Nanobody design against ribosomal protein bS6

A glutamate on a β-strand of the target stood out in this binding site, because a loop of the nanobody hydrogen-bonded to it through both backbone and side chain. The target was small ribosomal subunit protein bS6 from an unclassified member of the Spirochaetota. All structures and outcomes described here were computed, and none was measured.

Target sequence: MRPYELTVIFPTEEELYRPAKESVSATLKELGGEIVKEDELGERQLAYEIKDRMRGRYVLYVYKLPPEKVIAAEKVFKLETNILKYLFIRAED

Starting nanobody: EVQLVESGGGVVQPGGSLRLSCVASRIDFDLLAMAWYRQTPGNQRDWLATIRISGYTSYADSVKGRFTVSRDNAKNTVYLQMNSLRPEDTALYYCRDELNDYWGQGTLVTVSS

Predicted structure:
């Protein structure tokens, strides 16, 4: 099982952020992932406006997930209205 | 807006070394996974190396062991150290902000005797 780095940007409002962050963690675990590291990187200015926002809360997830499950995770994340943006990158080959 | 500026390209003989730099501006650099790509005329851009927020690195097989990607977050800079250069490494080299999909303008590397 190969590790992945996943960056996710959430809305700044706690009532939107906290459930969405937990949903990401739950989705990864449900797909068989192991969480190696989960860092709340804080509220930052966005590189450009996303869904009418110029700021977002960044979280870095480092986890192990079977590569075939990344597509399934992306399908879930694309439907989550409280994810502004996400990016999967392998952490190691 | 975000800008990425590559530098350090030039002409070098086979077996030589170059260090490329890419300076990012107007963004929180410590939040970026940065990558290097290269392109020859008439071809798509080829991925070479990535350095992640966590500091982990990965490389394409064609450059593994010869190229090293690194970063200096205090200077908003990502580097590509290129050793044991070959004529087939001749290309326009780009850095990329993987999260936001910004590209630099490129820096030319020519490996020729």
């Amino acid at each position: 099982m190969r590790p992945y780095e996943l960056t996710v940007i959430f809305p700044t409002e706690e009532e939107l952020y906290r459930p969405a962050k937990e949903s990401v963690s739950a989705t990864l675990k449900e797909l068989g992932g192991e969480i190696v590291k989960e860092d709340e990187l804080g509220e930052r200015q966005l590189a450009y406006e996303i869904k009418d926002r110029m700021r977002g809360r960044y979280v870095l997830y480092v986890y192990k997930l079977p590569p075939e499950k990344v597509i399934a995770a992306e399908k879930v994340f694309k439907l989550e209205t409280n994810i502004l943006k996400y990016l999967f990158i392998r952490a190691e080959d | 807006e975000v800008q990425l500026v590559e530098s350090g390209g030039g002409v070098v003989q086979p077996g030589g070394s170059l260090r490329l730099s890419c300076v990012a501006s107007r963004i929180d650099f410590d939040l970026l996974a940065m990558a290097w790509y290269r392109q020859t005329p008439g071809n798509q851009r080829d991925w070479l190396a990535t350095i992640r927020i966590s500091g982990y690195t990965s490389y394409a097989d064609s450059v593994k062991g010869r190229f090293t990607v690194s970063r200096d977050n205090a200077k908003n800079t990502v580097y590509l150290q290129m050793n044991s250069l070959r004529p087939e490494d001749t290309a326009l080299y780009y850095c990329r902000d993987e999260l936001n999909d910004y590209w630099g303008q490129g820096t030319l590397v020519t490996v020729s005797s």

Residues are numbered sequentially along each chain, without an antibody numbering scheme. The glutamate was target E5, and it faced the binder's second antigen-binding loop, CDR2. CDR1 lay against target L41, R44, A47 and Y58. CDR3 reached the target's strand residues T7, K85, L87 and I89, along with its loop residues A47 and Y48. Each mutant was compared with the baseline, meaning the best design up to that point.

1. N100S shortened a CDR3 asparagine that had rested against target A47 and Y48. The mutant was predicted to bind far more weakly, and the starting design remained the baseline. It could not be placed on the target with confidence, so there were no new contacts to interpret. Serine is also polar, but it may have lacked the reach or the hydrogen-bonding geometry needed to hold CDR3 against this target loop.

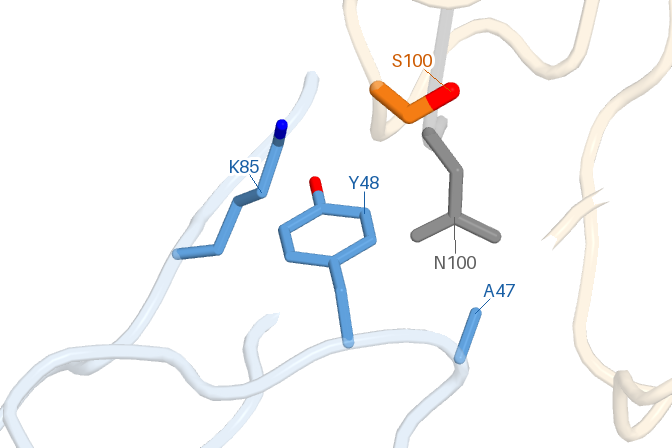
N100S is shown near target A47, Y48 and K85, with the old side chain in gray, the new one in orange and the target residues in blue. The close-ups each come from a single predicted structure, whose polar contacts are dashed; the text counts only contacts that most of the models share.

2. D30E lengthened a CDR1 aspartate that had formed a salt bridge with target R44. Predicted affinity was about the same, and the replacement was not kept. Glutamate made the same salt bridge, probably because the long, flexible arginine could meet a carboxylate at either distance.

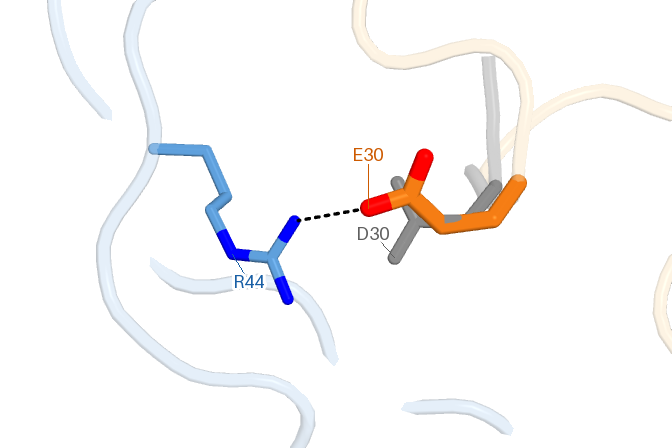
D30E is shown beside target R44.

3. I53V removed one carbon from a CDR2 isoleucine that had packed against target L60 while its backbone hydrogen-bonded to target E5. This mutant was predicted to bind far more tightly and became the baseline. Valine preserved both interactions and also packed against E5. Both residues branch at the β-carbon, so the likely difference was bulk: the shorter side chain may have let the loop settle closer to the target's sheet.

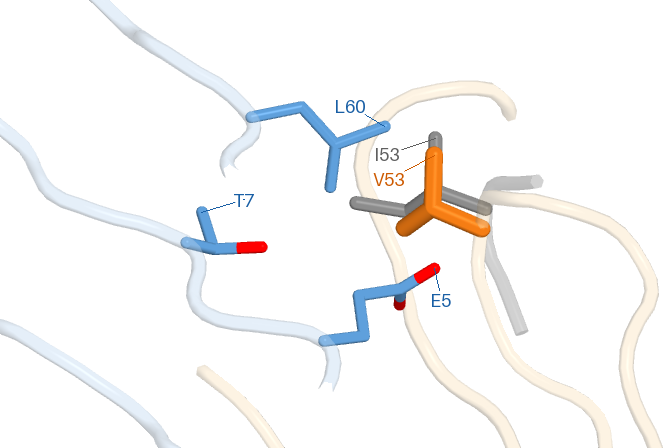
I53V is shown with target E5, T7 and L60.

4. L99F put an aromatic ring in place of a CDR3 leucine that had lain against target T7, K85 and L87, with a backbone hydrogen bond to K85. The replacement was expected to reduce affinity, so leucine stayed. Phenylalanine retained those contacts and additionally reached target I9 and Y86. The contacts alone did not explain the loss, although the rigid ring may have fitted less comfortably. Touching more of the target did not guarantee a better design.

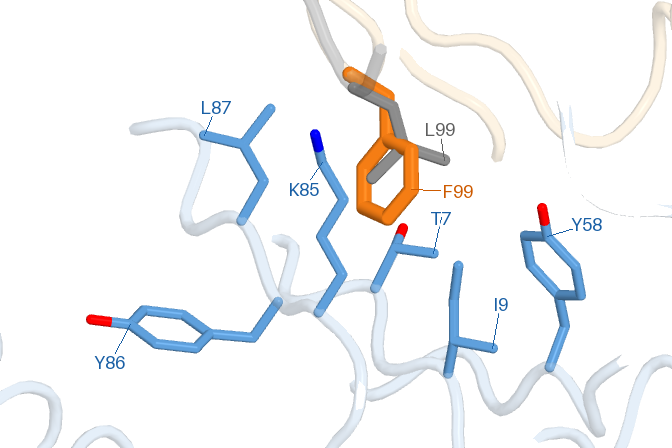
L99F is shown among target T7, I9, Y58, K85, Y86 and L87.

5. V53L enlarged the CDR2 valine, which had touched target E5 and L60 and bonded to E5 through its backbone. By the score the mutant was far inferior, and valine was retained. Leucine had the same partners and the same hydrogen bond, so no missing contact accounted for the drop. Its greater length and more distant branch point may have crowded the site, which would also fit the earlier advantage of valine over isoleucine.

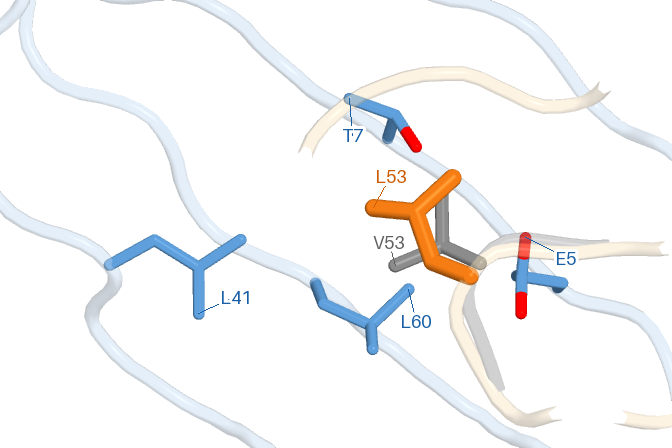
V53L is shown with target E5, T7, L41 and L60.

6. L31N placed a polar amide where a CDR1 leucine had nestled among target L41, R44 and Y58. The result was expected to be a much weaker binder and was discarded. No reliable arrangement of the complex emerged. Leucine, a tyrosine ring and the aliphatic stem of arginine can together offer a largely nonpolar surface. Asparagine resembles leucine in shape, but it would probably have shed water there without gaining good hydrogen bonds in return.

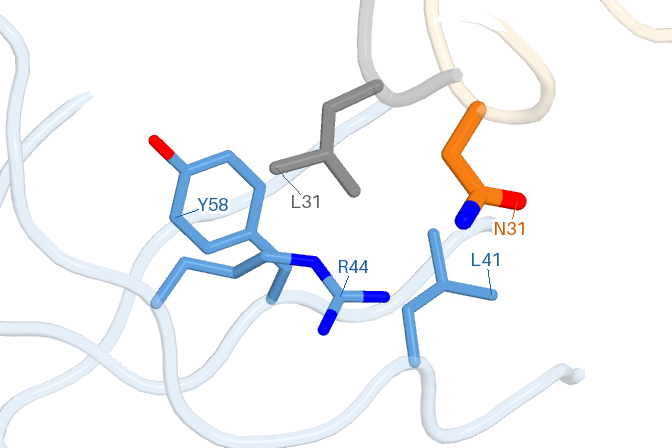
L31N is shown against target L41, R44 and Y58.

7. R52T exchanged a long, positively charged CDR2 side chain for a short, neutral one. In the baseline, the arginine had leaned on target E5 and I89. The replacement was expected to enhance affinity, and it was carried forward with I53V. Threonine kept that packing and added a hydrogen bond to E5. Nearby, binder S54 gained a hydrogen bond to target K37, and binder Y56 came against target V62. Arginine had made no salt bridge with E5 despite their opposite charges, and a compact hydroxyl donor seemed to suit both the glutamate and the rest of the loop better.

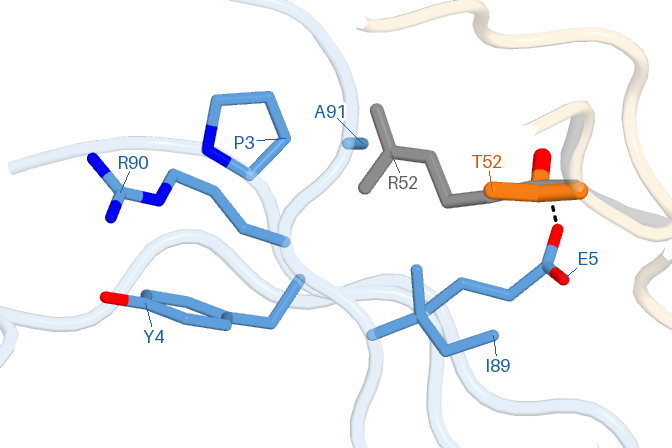
R52T is shown with target E5, I89, A91 and their neighbors.

8. D101E extended a CDR3 aspartate that had been salt-bridged to target K85. The mutant was about level with the baseline by the score and was not adopted. Glutamate only grazed K85, while binder N100 gained a backbone hydrogen bond to target Y48. Either these changes offset each other, or the salt bridge had contributed little, as is common for ion pairs exposed to water.

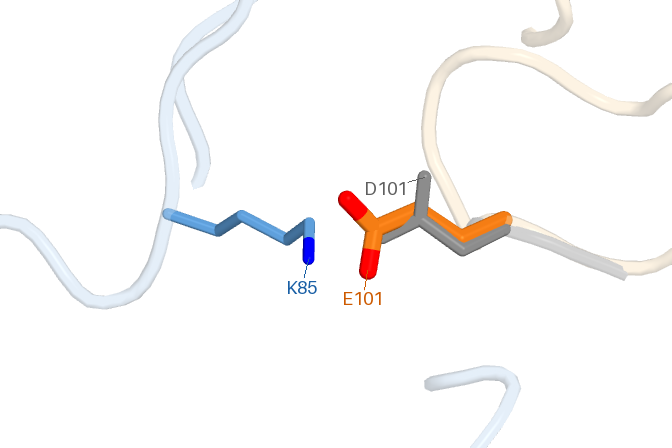
D101E is shown beside target K85.

9. E98T removed the charge from a CDR3 position where glutamate had packed against target I89. It was expected to leave affinity essentially unchanged, and the baseline stood. Threonine touched target L87 instead. Trading one nonpolar neighbor for another at no apparent cost suggested that the charge mattered little here.

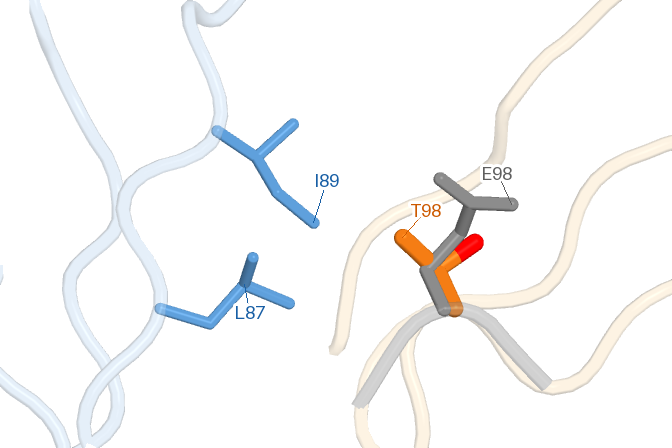
E98T is shown with target L87 and I89.

10. V53H introduced an imidazole ring where the CDR2 valine had contacted target E5 and L60. This mutant was predicted to bind more weakly, so valine again stayed. Histidine kept the backbone bond to E5 and the contact with L60 but no longer packed on E5, and binder L99 lost its packing against target K85. The ring was probably too bulky or too polar for a close fit. Size could not be the whole explanation, however, because histidine cost less than leucine had in the earlier baseline.

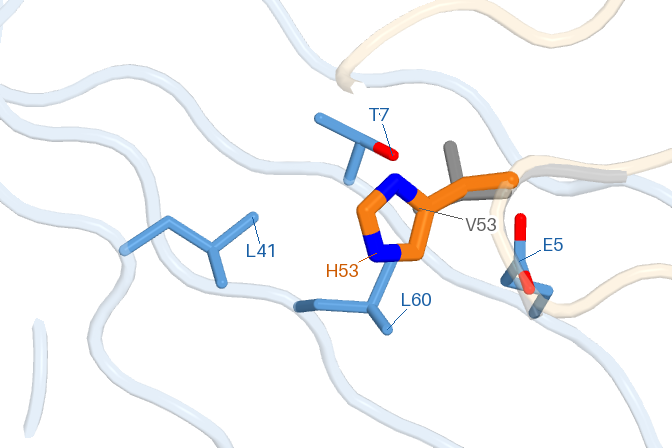
V53H is shown with target E5, T7, L41 and L60.

11. Y102L made an aromatic CDR3 position aliphatic. The tyrosine had rested on target Y48. The mutant was expected to be about as strong a binder as the baseline and was not kept. Leucine still touched Y48, and binder N100 gained a backbone hydrogen bond to that residue. Packing was lost between binder Y56 and target V62, and between binder L99 and target K85. An aromatic ring appeared unnecessary at this position.

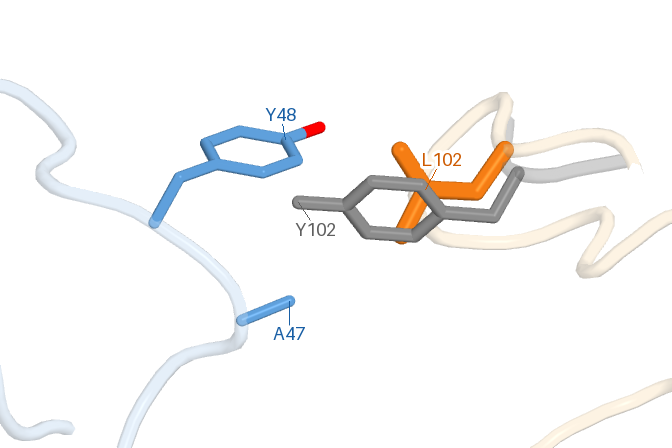
Y102L is shown near target A47 and Y48.

12. D30T took away the CDR1 carboxylate that had paired with target R44. Predicted binding hardly moved, and aspartate remained. Threonine made no lasting contact with the target. Binder N100 gained its backbone bond to target Y48, while binder L99 stopped packing on target K85. The lost salt bridge may have been dispensable because binder D28 also paired with R44.

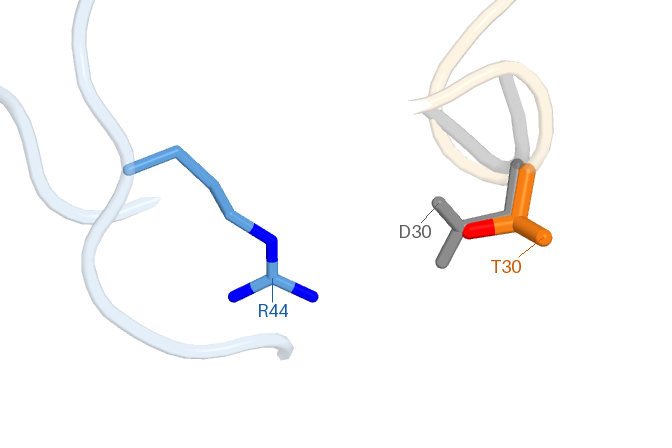
D30T is shown beside target R44.

13. Y102F removed only the hydroxyl from the CDR3 tyrosine that had touched target Y48. The mutant was neither superior nor inferior by the score, so the baseline was unchanged. Phenylalanine contacted both A47 and Y48 of the target, and the backbone bond from binder N100 to Y48 appeared again. Binder I27 lost its packing on target A47, as did binder L99 on target K85. The contacts seemed to have been redistributed without net benefit.

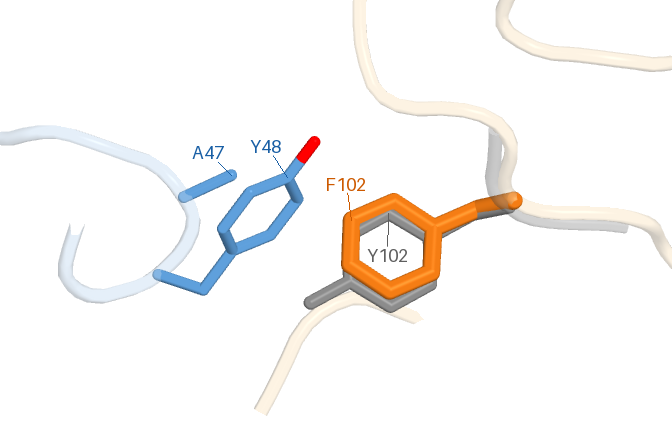
Y102F is shown near target A47 and Y48.

14. D30S put a small, neutral residue in place of the CDR1 aspartate that had bridged to target R44. The mutant was predicted to bind about as tightly as the baseline and was not carried forward. Serine found no consistent partner on the target, and binder N100 gained the backbone bond to target Y48. Together with the glutamate and threonine results, this suggested that position 30 needed neither a charge nor a particular length.

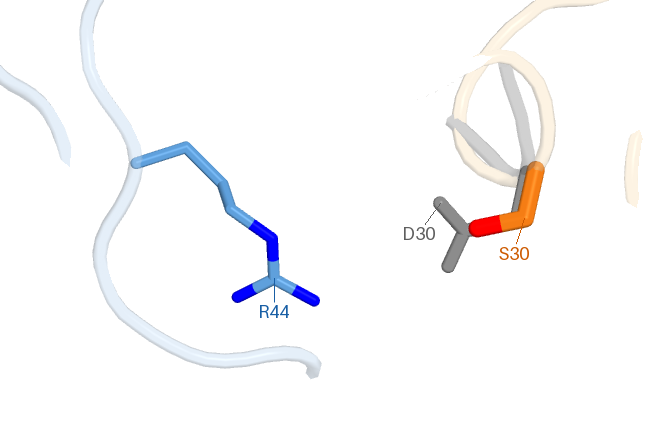
D30S is shown beside target R44.

15. Y56F deleted the hydroxyl of a CDR2 tyrosine that had lain across target V62, A91 and E92. No real change in affinity was predicted, and tyrosine stayed. Phenylalanine kept V62 and A91 as neighbors but no longer reached E92, which implied that the hydroxyl and that contact had added little.

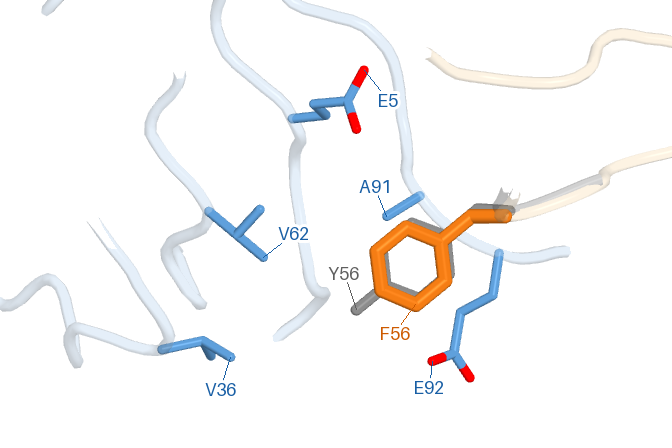
Y56F is shown with target E5, V36, V62, A91 and E92.

16. Y56A cut the same tyrosine back to a methyl group, removing the ring that had spanned target V62, A91 and E92. By the score, the mutant was roughly equal to the baseline, which was retained. Alanine touched only A91. Binder V53 also lost its packing on target E5, and binder S54 lost its hydrogen bond to target K37. Those contacts had appeared with the earlier improvements, so losing them without penalty cautioned against crediting either gain to a single contact.

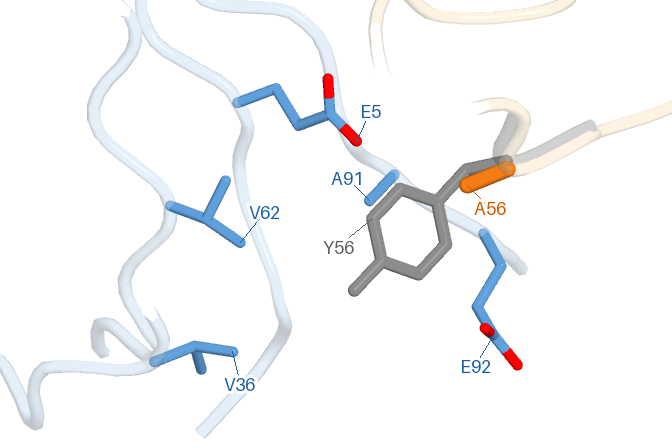
Y56A is shown with target E5, V36, V62, A91 and E92.

17. Y102G removed the entire CDR3 side chain that had leaned on target Y48. The mutant was expected to be a comparable binder and was not adopted. Glycine had no persistent target contact, and packing was lost between binder A33 and target I89 and between binder L99 and target K85. Since leucine, phenylalanine and glycine were all tolerated, position 102 was probably peripheral to the interaction.

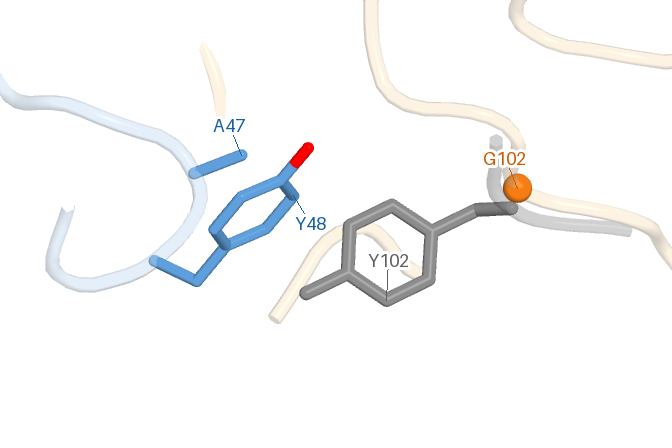
Y102G is shown near target A47 and Y48.

The best design overall was R52T+I53V, which was predicted to bind far more tightly than the starting nanobody and had a confidently modelled interface. Both replacements lay in CDR2, and I53V gave the larger step.

Final nanobody: EVQLVESGGGVVQPGGSLRLSCVASRIDFDLLAMAWYRQTPGNQRDWLATITVSGYTSYADSVKGRFTVSRDNAKNTVYLQMNSLRPEDTALYYCRDELNDYWGQGTLVTVSS

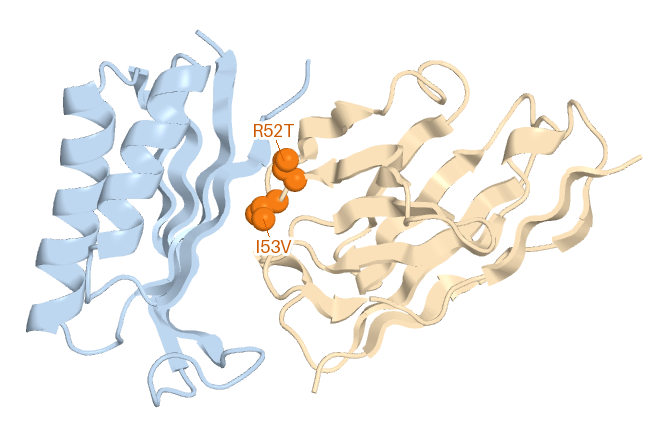
The final complex is shown with the target in pale blue, the binder in pale orange and the side chains of R52T+I53V as orange spheres.

The predictions favored a compact CDR2 fitted around target E5 and L60. That meant a short hydrogen-bonding residue, threonine, at binder position 52 and a small, β-branched valine at 53. Binder S54 also bonded to E5, although it was never varied. Elsewhere, the predictions favored a nonpolar leucine at binder position 31 against target L41, R44 and Y58, leucine at 99 against target T7, K85 and L87, and asparagine at 100 beside target A47 and Y48. Each of those preferences rested on a single alternative.

The choices to avoid were isoleucine, leucine or histidine at binder position 53, a polar amide at 31, a phenyl ring at 99 and the shorter serine at 100. Binder positions 30, 56, 98, 101 and 102 tolerated every individual replacement tried, even when a salt bridge or an aromatic contact disappeared. In these models, the target rewarded well-fitted side chains at a few positions more than added bulk or charge pairing.